User: The target is an RNase H type-1 domain-containing protein from Brassiceae, possibly just one domain of it.

Target sequence: MYTDAAWNASIGCAGLGWIIDDTTSSSSSYSATAIFVKSPLFAETLAMRRAMTSAIDKGITSLLILSDSQILIKLLNTRGRKLEIAGLLNDIYLLSNAFNAIQFKFIPTEYNDRADSVAKQALYIMS

Starting minibinder sequence: NKLREEILRLARTQSPTKQKFLEAFLEEYENSSDKQAVIEKHADYLIKHPSLFKKLGKIFLSN

Predicted starting complex, target first:
């Protein structure tokens, strides 16, 4: 699963995108929007939480989540804290219990184009 | 708290309909375990009222 967010600082809006690839080479894309978003890190963390609830609702029990946010991936893998996103981090930690297996891995931005495009389109449509 | 005071101050400057909206929104927001979900529940209304959206947004983005 790939996640990304697009953030507009001037209006505090974000587009959220995530891509679900299954083992049969089938791929699905999803999007959402958010308002009153304070930072790009907040937007990325919202996208991750939405992707996880989406996966749970689809009955996925074994999940690899890929993000190009190095800060977020480091926080998740070290059970770190950051005041800016503390509530969202706590939610993600709680949601992780719904999976038999879950991994958070960093990928370079150039490998995340599909999720980025979905997030940017969602942000464009809401404006 | 500071967020509550700023929202109530904003509400006093609004039409009766928008004042009722802000007061109900604030109660729902304060009682929720998922505060962002409350914001998103009301996003369509806020987007359709650009002046209110902008003023409320400044309060949230500054807190």
């Amino acid at each position: 699963m790939y996640t990304d967010a697009a953030w507009n600082a001037s209006i505090g809006c974000a587009g959220l995108g995530w891509i679900i690839d299954d083992t049969t080479s089938s791929s699905s894309s999803y999007s959402a929007t958010a308002i009153f978003v304070k930072s790009p890190l907040f937007a990325e963390t919202l996208a991750m939480r939405r992707a996880m609830t989406s996966a749970i609702d689809k009955g996925i029990t074994s999940l690899l989540i890929l993000s190009d946010s190095q800060i977020l991936i480091k926080l998740l893998n070290t059970r770190g804290r950051k005041l800016e996103i503390a509530g969202l981090l706590n939610d993600i930690y709680l949601l992780s219990n719904a999976f038999n297996a879950i991994q958070f891995k960093f990928i370079p931005t150039e490998y995340n184009d599909r999720a980025d495009s979905v997030a940017k389109q969602a942000l464009y449509i809401m404006s | 708290n500071k967020l509550r005071e700023e929202i109530l101050r904003l509400a006093r400057t609004q039409s009766p309909t928008k004042q009722k909206f802000l007061e109900a929104f604030l109660e729902e927001y304060e009682n929720s375990s998922d505060k962002q979900a409350v914001i998103e529940k009301h996003a369509d209304y806020l987007i359709k009222h650009p002046s209110l959206f902008k003023k409320l947004g400044k309060i949230f983005l500054s807190n």

Model: All structures and binding changes here come from a computer model that evaluates predicted interfaces, not from measurements.

User: The first trial is L56->Q, in binder helix 4, where the leucine packs against target F36. What happens?

Model: Predicted binding is sharply reduced, and the model finds no reliable docking arrangement. A polar amide is probably a poor substitute for leucine against an aromatic ring. The starting design remains the baseline.

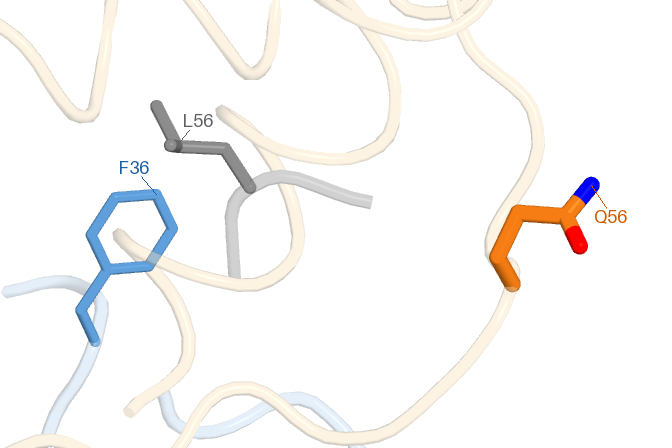
L56->Q overlaid on the earlier pose beside target F36, with the old side chain gray, the new one orange and target residues blue. Only one of the repeated predictions is pictured each time, with dashes for its possible hydrogen bonds; only those that persist from model to model count as bonds in the text.

User: What about I47->K/L61->M? I47, in helix 3, grazes target M126, while L61, in helix 4, rests on target G12, F36 and K38.

Model: Predicted binding is improved, and this pair enters the baseline. K47 lightly brushes target T33, I35 and M126. M61 keeps G12 and K38 but trades F36 for V37. Both new side chains are long and flexible, which may help them follow the surface, though this trial cannot separate their contributions.

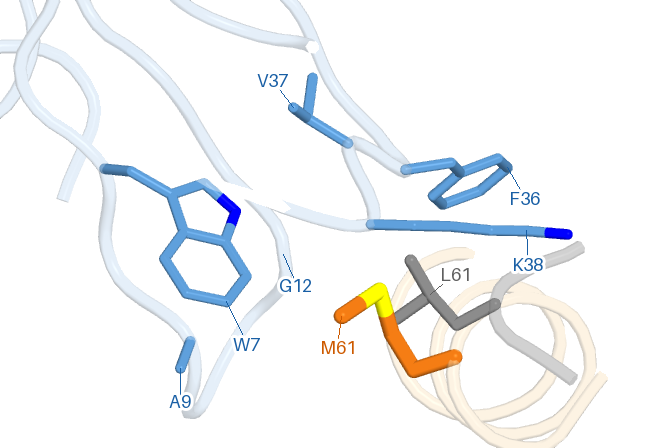
L61->M with target W7, A9, G12, F36, V37 and K38.

User: Next is I39->E/L56->R. I39, in helix 3, lies against target I35 and F36, and L56 also meets F36.

Model: This is expected to be a much weaker binder, with no dependable pose, so the baseline stands. Both substitutions bring charge to a nonpolar patch, where shedding water is costly. Either or both could be responsible.

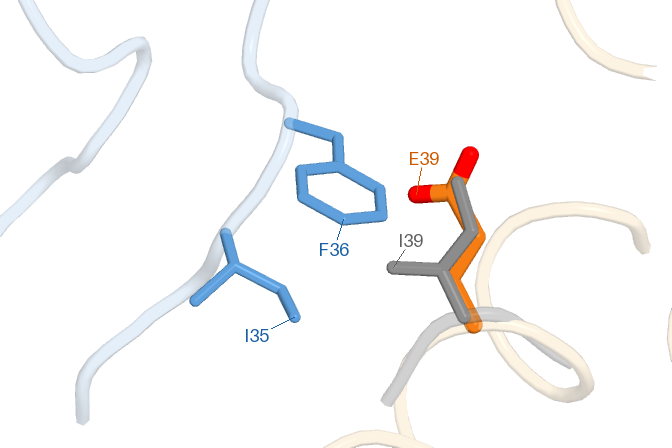
I39->E superimposed on the earlier pose, near target I35 and F36.

User: F60, in helix 4, is another binder residue touching target F36. How does F60->Q fare?

Model: It is predicted to diminish binding greatly and is not kept. The model cannot place the binder with confidence. Phenylalanine offers the target's ring a broad hydrophobic face, which glutamine probably cannot replace.

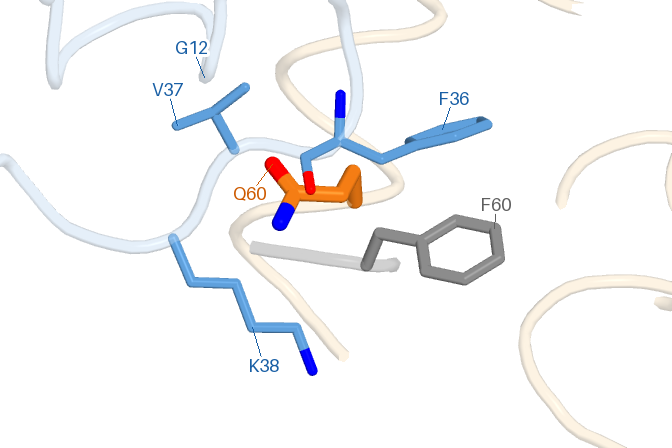
F60->Q with target G12, F36, V37 and K38.

User: And F53->W/M61->I? F53, in helix 4, contacts target I35 and F36, and M61 contacts target G12, V37 and K38.

Model: Predicted binding is heavily reduced, with no trustworthy pose, and the baseline holds. Both new residues are hydrophobic, so shape is the likelier issue: tryptophan adds bulk, and isoleucine branches close to the backbone. Their effects cannot be told apart here.

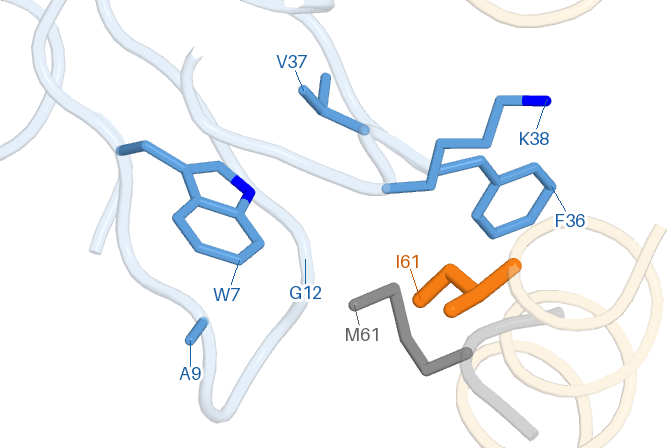
M61->I with target W7, A9, G12, F36, V37 and K38.

User: What does F53->L do alone, replacing that same ring against target I35 and F36?

Model: It is predicted to boost binding and joins the baseline. L53 still touches both residues, while contacts shift elsewhere. Binder E40 takes over from binder D34 in a salt bridge with target R49, and D34 no longer sits near the like-charged target D91. Binder L46 gains contact with target I35, and binder K47 hydrogen-bonds to the backbone of target T33, although binder Q36 loses its bond to the I35 backbone. The smaller side chain may let helix 3 settle more favorably.

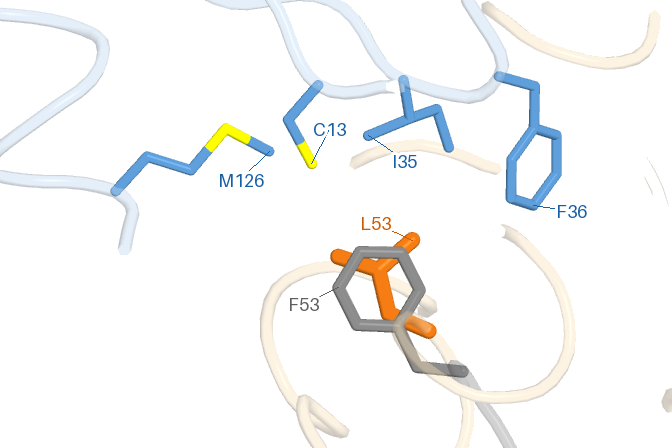
F53->L with target C13, I35, F36 and M126.

User: Then comes K48->R, in helix 3, where the lysine has no lasting contact with the target.

Model: Predicted binding is essentially unchanged, so the baseline keeps lysine. Arginine finds no steady partner either, and exchanging one positive residue for another outside the interface would be expected to matter little.

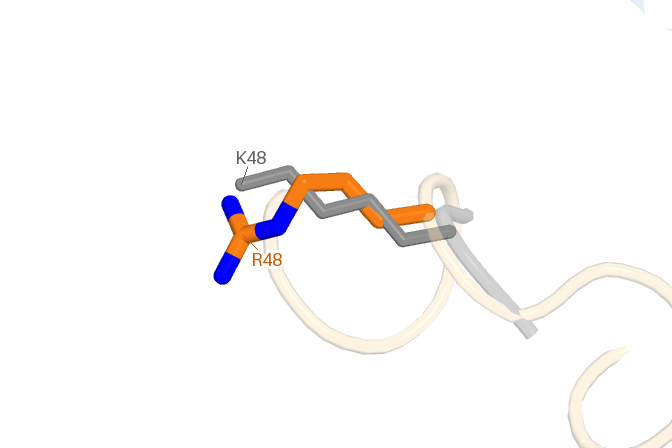
K48->R, with no target residue near enough to draw.

User: How about I39->M/L56->Q? The isoleucine covers target I35 and F36, and the leucine adjoins F36.

Model: The pair is expected to give a far weaker binder and is dropped. No convincing pose emerges. L56->Q had a similar effect alone, so it could account for this result, leaving methionine at 39 unresolved.

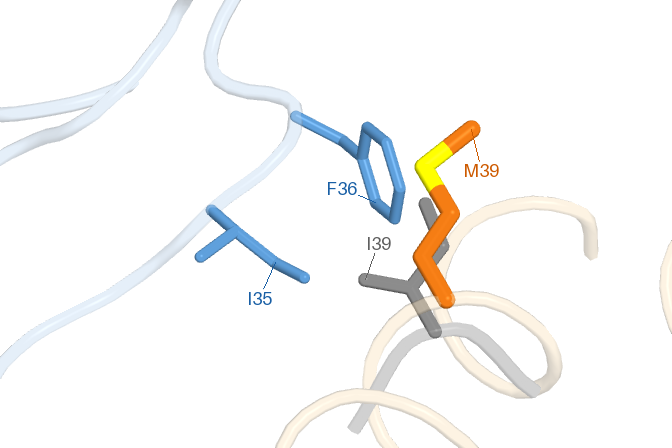
I39->M with target I35 and F36.

User: What follows from F60->N, at the binder ring that leans on target F36?

Model: Predicted binding is greatly reduced, the docking is uncertain, and F60 stays. Asparagine and glutamine differ in length but fare alike, suggesting that what matters is losing the large nonpolar surface.

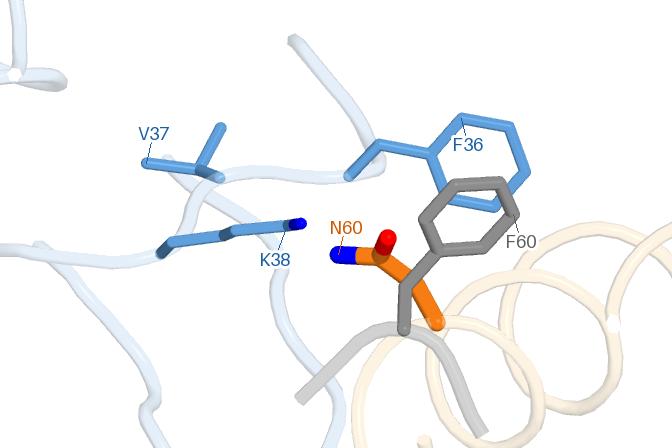
F60->N with target F36, V37 and K38.

User: Now L56->M/K58->E/M61->Q/S62->A, all in helix 4. In the baseline, L56 touches target F36, K58 skims target S10 and I11, and M61 spans target W7, A9, G12, V37 and K38. S62 has no regular partner.

Model: Together they are predicted to diminish binding severely, and the set is not adopted. M56 stays on F36, while E58 and A62 make no steady contact. Q61 hydrogen-bonds to the A9 backbone but retains packing only with K38. Elsewhere, binder Q36 gains contact with target L46 and R49, binder K47 loses its bond to target T33, and binder K54 leaves target I11. The lost packing at 61 is a plausible cause, but no substitution is isolated.

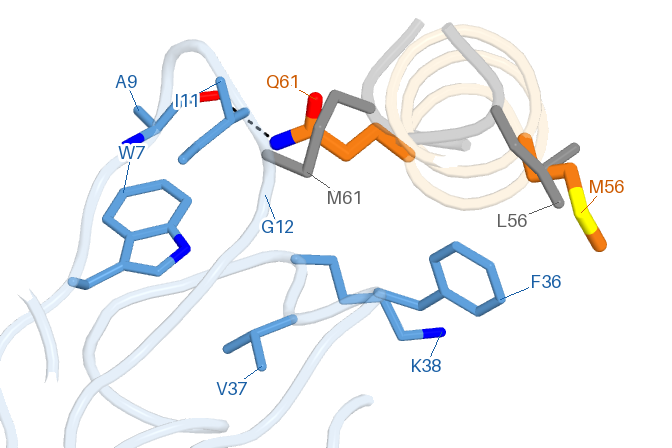
M61->Q and L56->M with target W7, A9, I11, G12, F36, V37 and K38.

User: What about L56->M by itself, at the leucine beside target F36?

Model: Predicted binding is improved, making this the new baseline. M56 keeps the F36 contact, and binder M61 loses its contact with target V37, so the contacts alone do not explain the gain. Methionine remains nonpolar, unlike glutamine or arginine, and its flexible, sulfur-containing chain may fit the ring better than leucine. The previous trial's loss therefore probably involves the other substitutions.

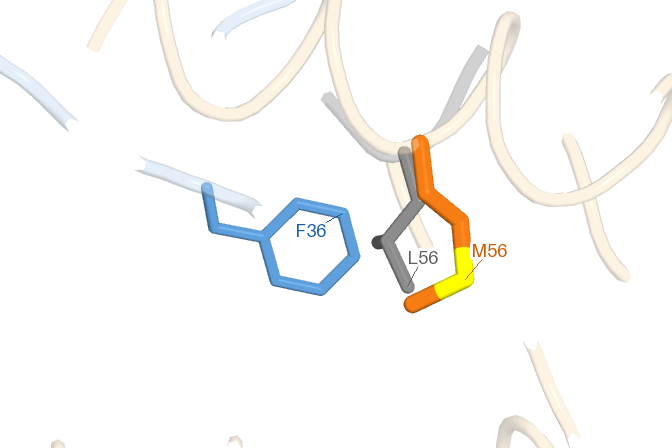
L56->M with target F36.

User: Next is N1->S/L3->M/K18->H/A24->T. These lie at the binder's N-terminus, in helix 1 and, for the latter two, in helix 2. None consistently touches the target.

Model: This variant is expected to be a stronger binder, and all four substitutions pass into the baseline. The new residues make no steady target contact either. An indirect effect on the binder's fold is possible, but the interface offers no explanation, and none can be credited individually.

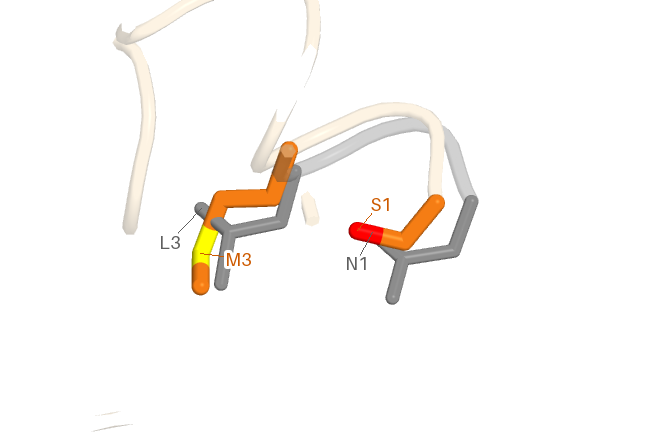
N1->S and L3->M, with no target residue within drawing range.

User: And Q36->E/L53->V? Binder Q36, in helix 3, now rests against target F42, and L53 against target I35.

Model: Predicted binding is reduced by a wide margin, with no settled pose, so neither is retained. Glutamate puts a charge by an aromatic ring, while valine has less reach than leucine and is less comfortable in a helix. Either might disturb the fit.

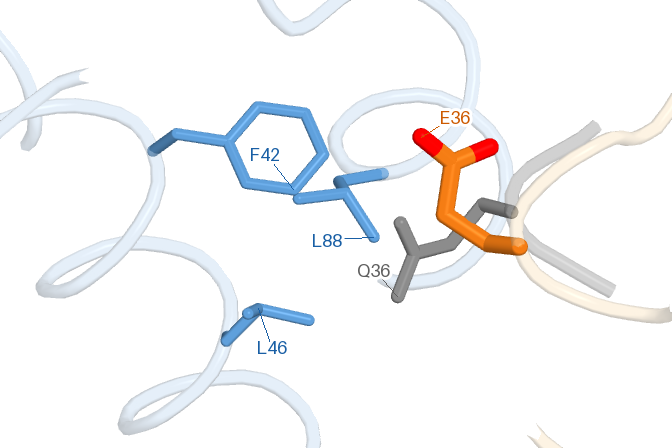
Q36->E laid over the earlier pose, with target F42, L46 and L88.

User: How does K54->R/M61->Q compare? K54, in helix 4, only grazes target I11, while M61 now packs against target W7, A9, I11, G12 and K38.

Model: It is predicted to diminish binding substantially, leaving the baseline in place. R54 has no stable contact, and Q61 makes only a hydrogen bond to the A9 backbone. Binder D34 also comes near the negative target D91 again. Both variants with Q61 fare poorly, hinting that this bond cannot repay the lost packing, although glutamine is never tried there alone.

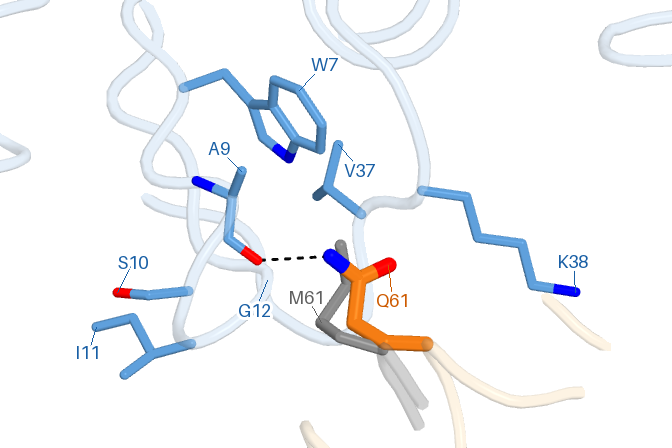
M61->Q with target W7, A9, S10, I11, G12, V37 and K38.

User: Binder E40, in helix 3, forms a salt bridge with target R49. What is the result of E40->D?

Model: A much weaker binder is expected, so glutamate stays. D40 still forms the salt bridge, and the contacts do not account for so large a loss. The shorter side chain may strain the pairing, or aspartate's lower helix propensity may unsettle helix 3.

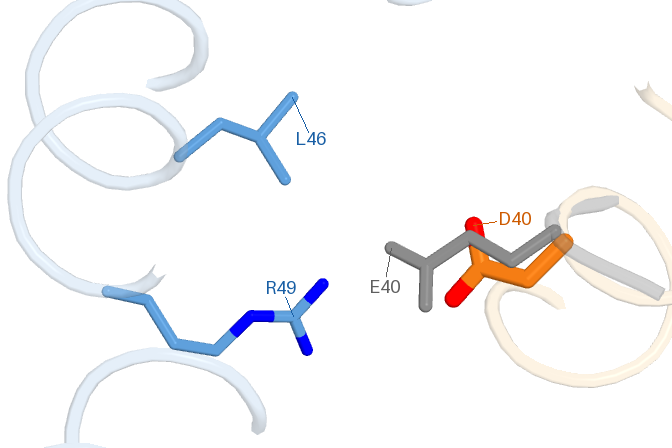
E40->D with target L46 and R49.

User: What about M61->L, where methionine reaches target W7, A9, I11, G12 and K38?

Model: Predicted binding is reduced, though less drastically than with E40->D, and the baseline keeps M61. Leucine holds on to I11, G12 and K38 but misses W7 and A9. This single substitution suggests that methionine's longer, unbranched chain matters beyond simply being hydrophobic.

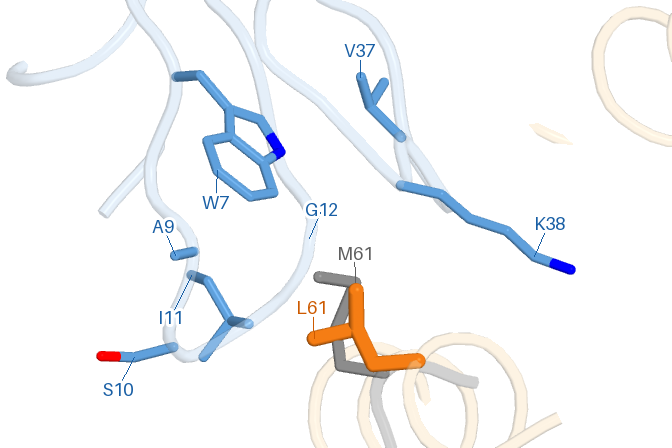
M61->L with target W7, A9, S10, I11, G12, V37 and K38.

User: Then there is F25->L/L53->K. F25, in helix 2, has a glancing contact with target F36, and L53 sits on target I35.

Model: The combination is predicted to diminish binding steeply and is set aside. The model gives no credible placement. Lysine brings charge to the hydrophobic patch, and shrinking F25 could loosen the binder's own core, so the cause remains ambiguous.

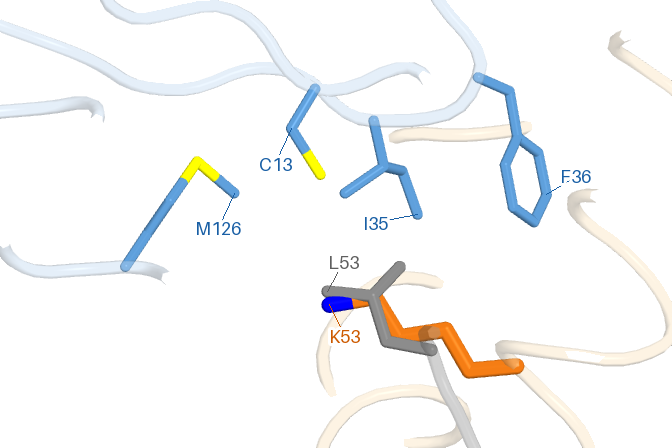
L53->K with target C13, I35, F36 and M126.

User: And L53->M, changing only the leucine that meets target I35?

Model: Predicted binding is about unchanged, and the baseline retains leucine. M53 keeps I35 and also reaches target C13 and M126, so extra contacts need not bring a predicted gain. The site seems to accept either medium-sized nonpolar side chain.

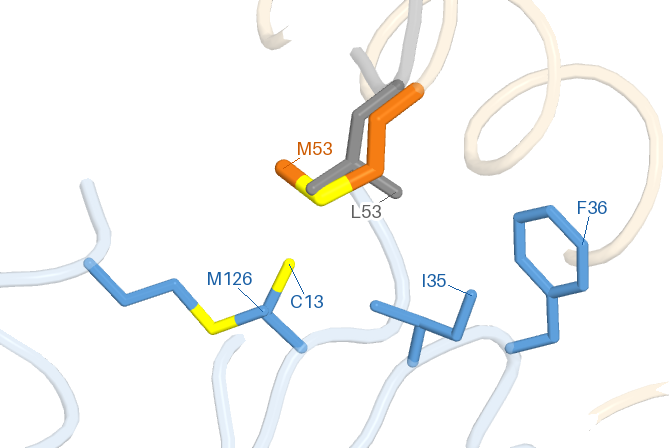
L53->M with target C13, I35, F36 and M126.

User: Which design is best overall?

Model: It is the baseline carrying N1->S/L3->M/K18->H/A24->T/I47->K/F53->L/L56->M/L61->M. Its predicted binding is greatly improved over the start, and its interface is modelled with confidence.

Final sequence: SKMREEILRLARTQSPTHQKFLETFLEEYENSSDKQAVIEKHADYLKKHPSLLKKMGKIFMSN

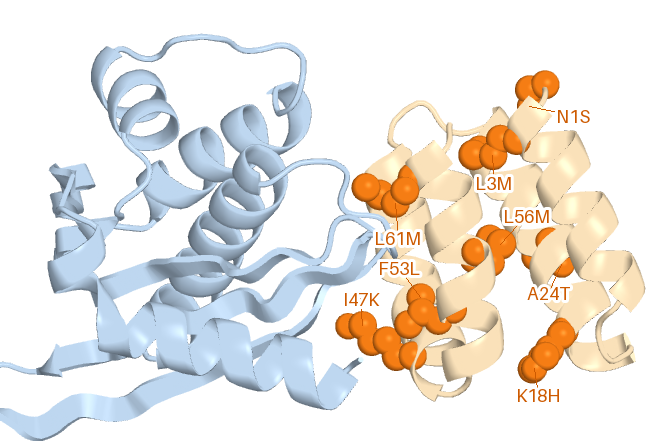
The whole final complex, with the target pale blue, the binder pale orange and side chains that differ from the start as orange spheres.

User: What does this target want from a binder?

Model: Above all, the predictions favor a nonpolar cover for target I35 and F36, supplied by binder I39, A43 and L46 in helix 3 and L53, M56 and F60 in helix 4. They favor leucine or methionine at 53, methionine over leucine at 56, and keeping phenylalanine at 60. Methionine is also preferred at 61, where it stretches across target W7, A9, I11, G12 and K38.

Around this center, the preferred design pairs binder E40 with target R49, and aspartate is a poor replacement despite its matching charge. Binder K47 hydrogen-bonds to target T33 and packs against I35 and M126, binder Q36 meets target F42, and binder K58 meets target I11, though the individual value of these three is untested.

The predictions argue most directly against polar amides at binder positions 56 and 60 and against shortening E40 or M61. On weaker evidence from combined substitutions, they also disfavor charge at 39, 53 or 56, glutamate at 36, tryptophan or valine at 53, and glutamine or isoleucine at 61.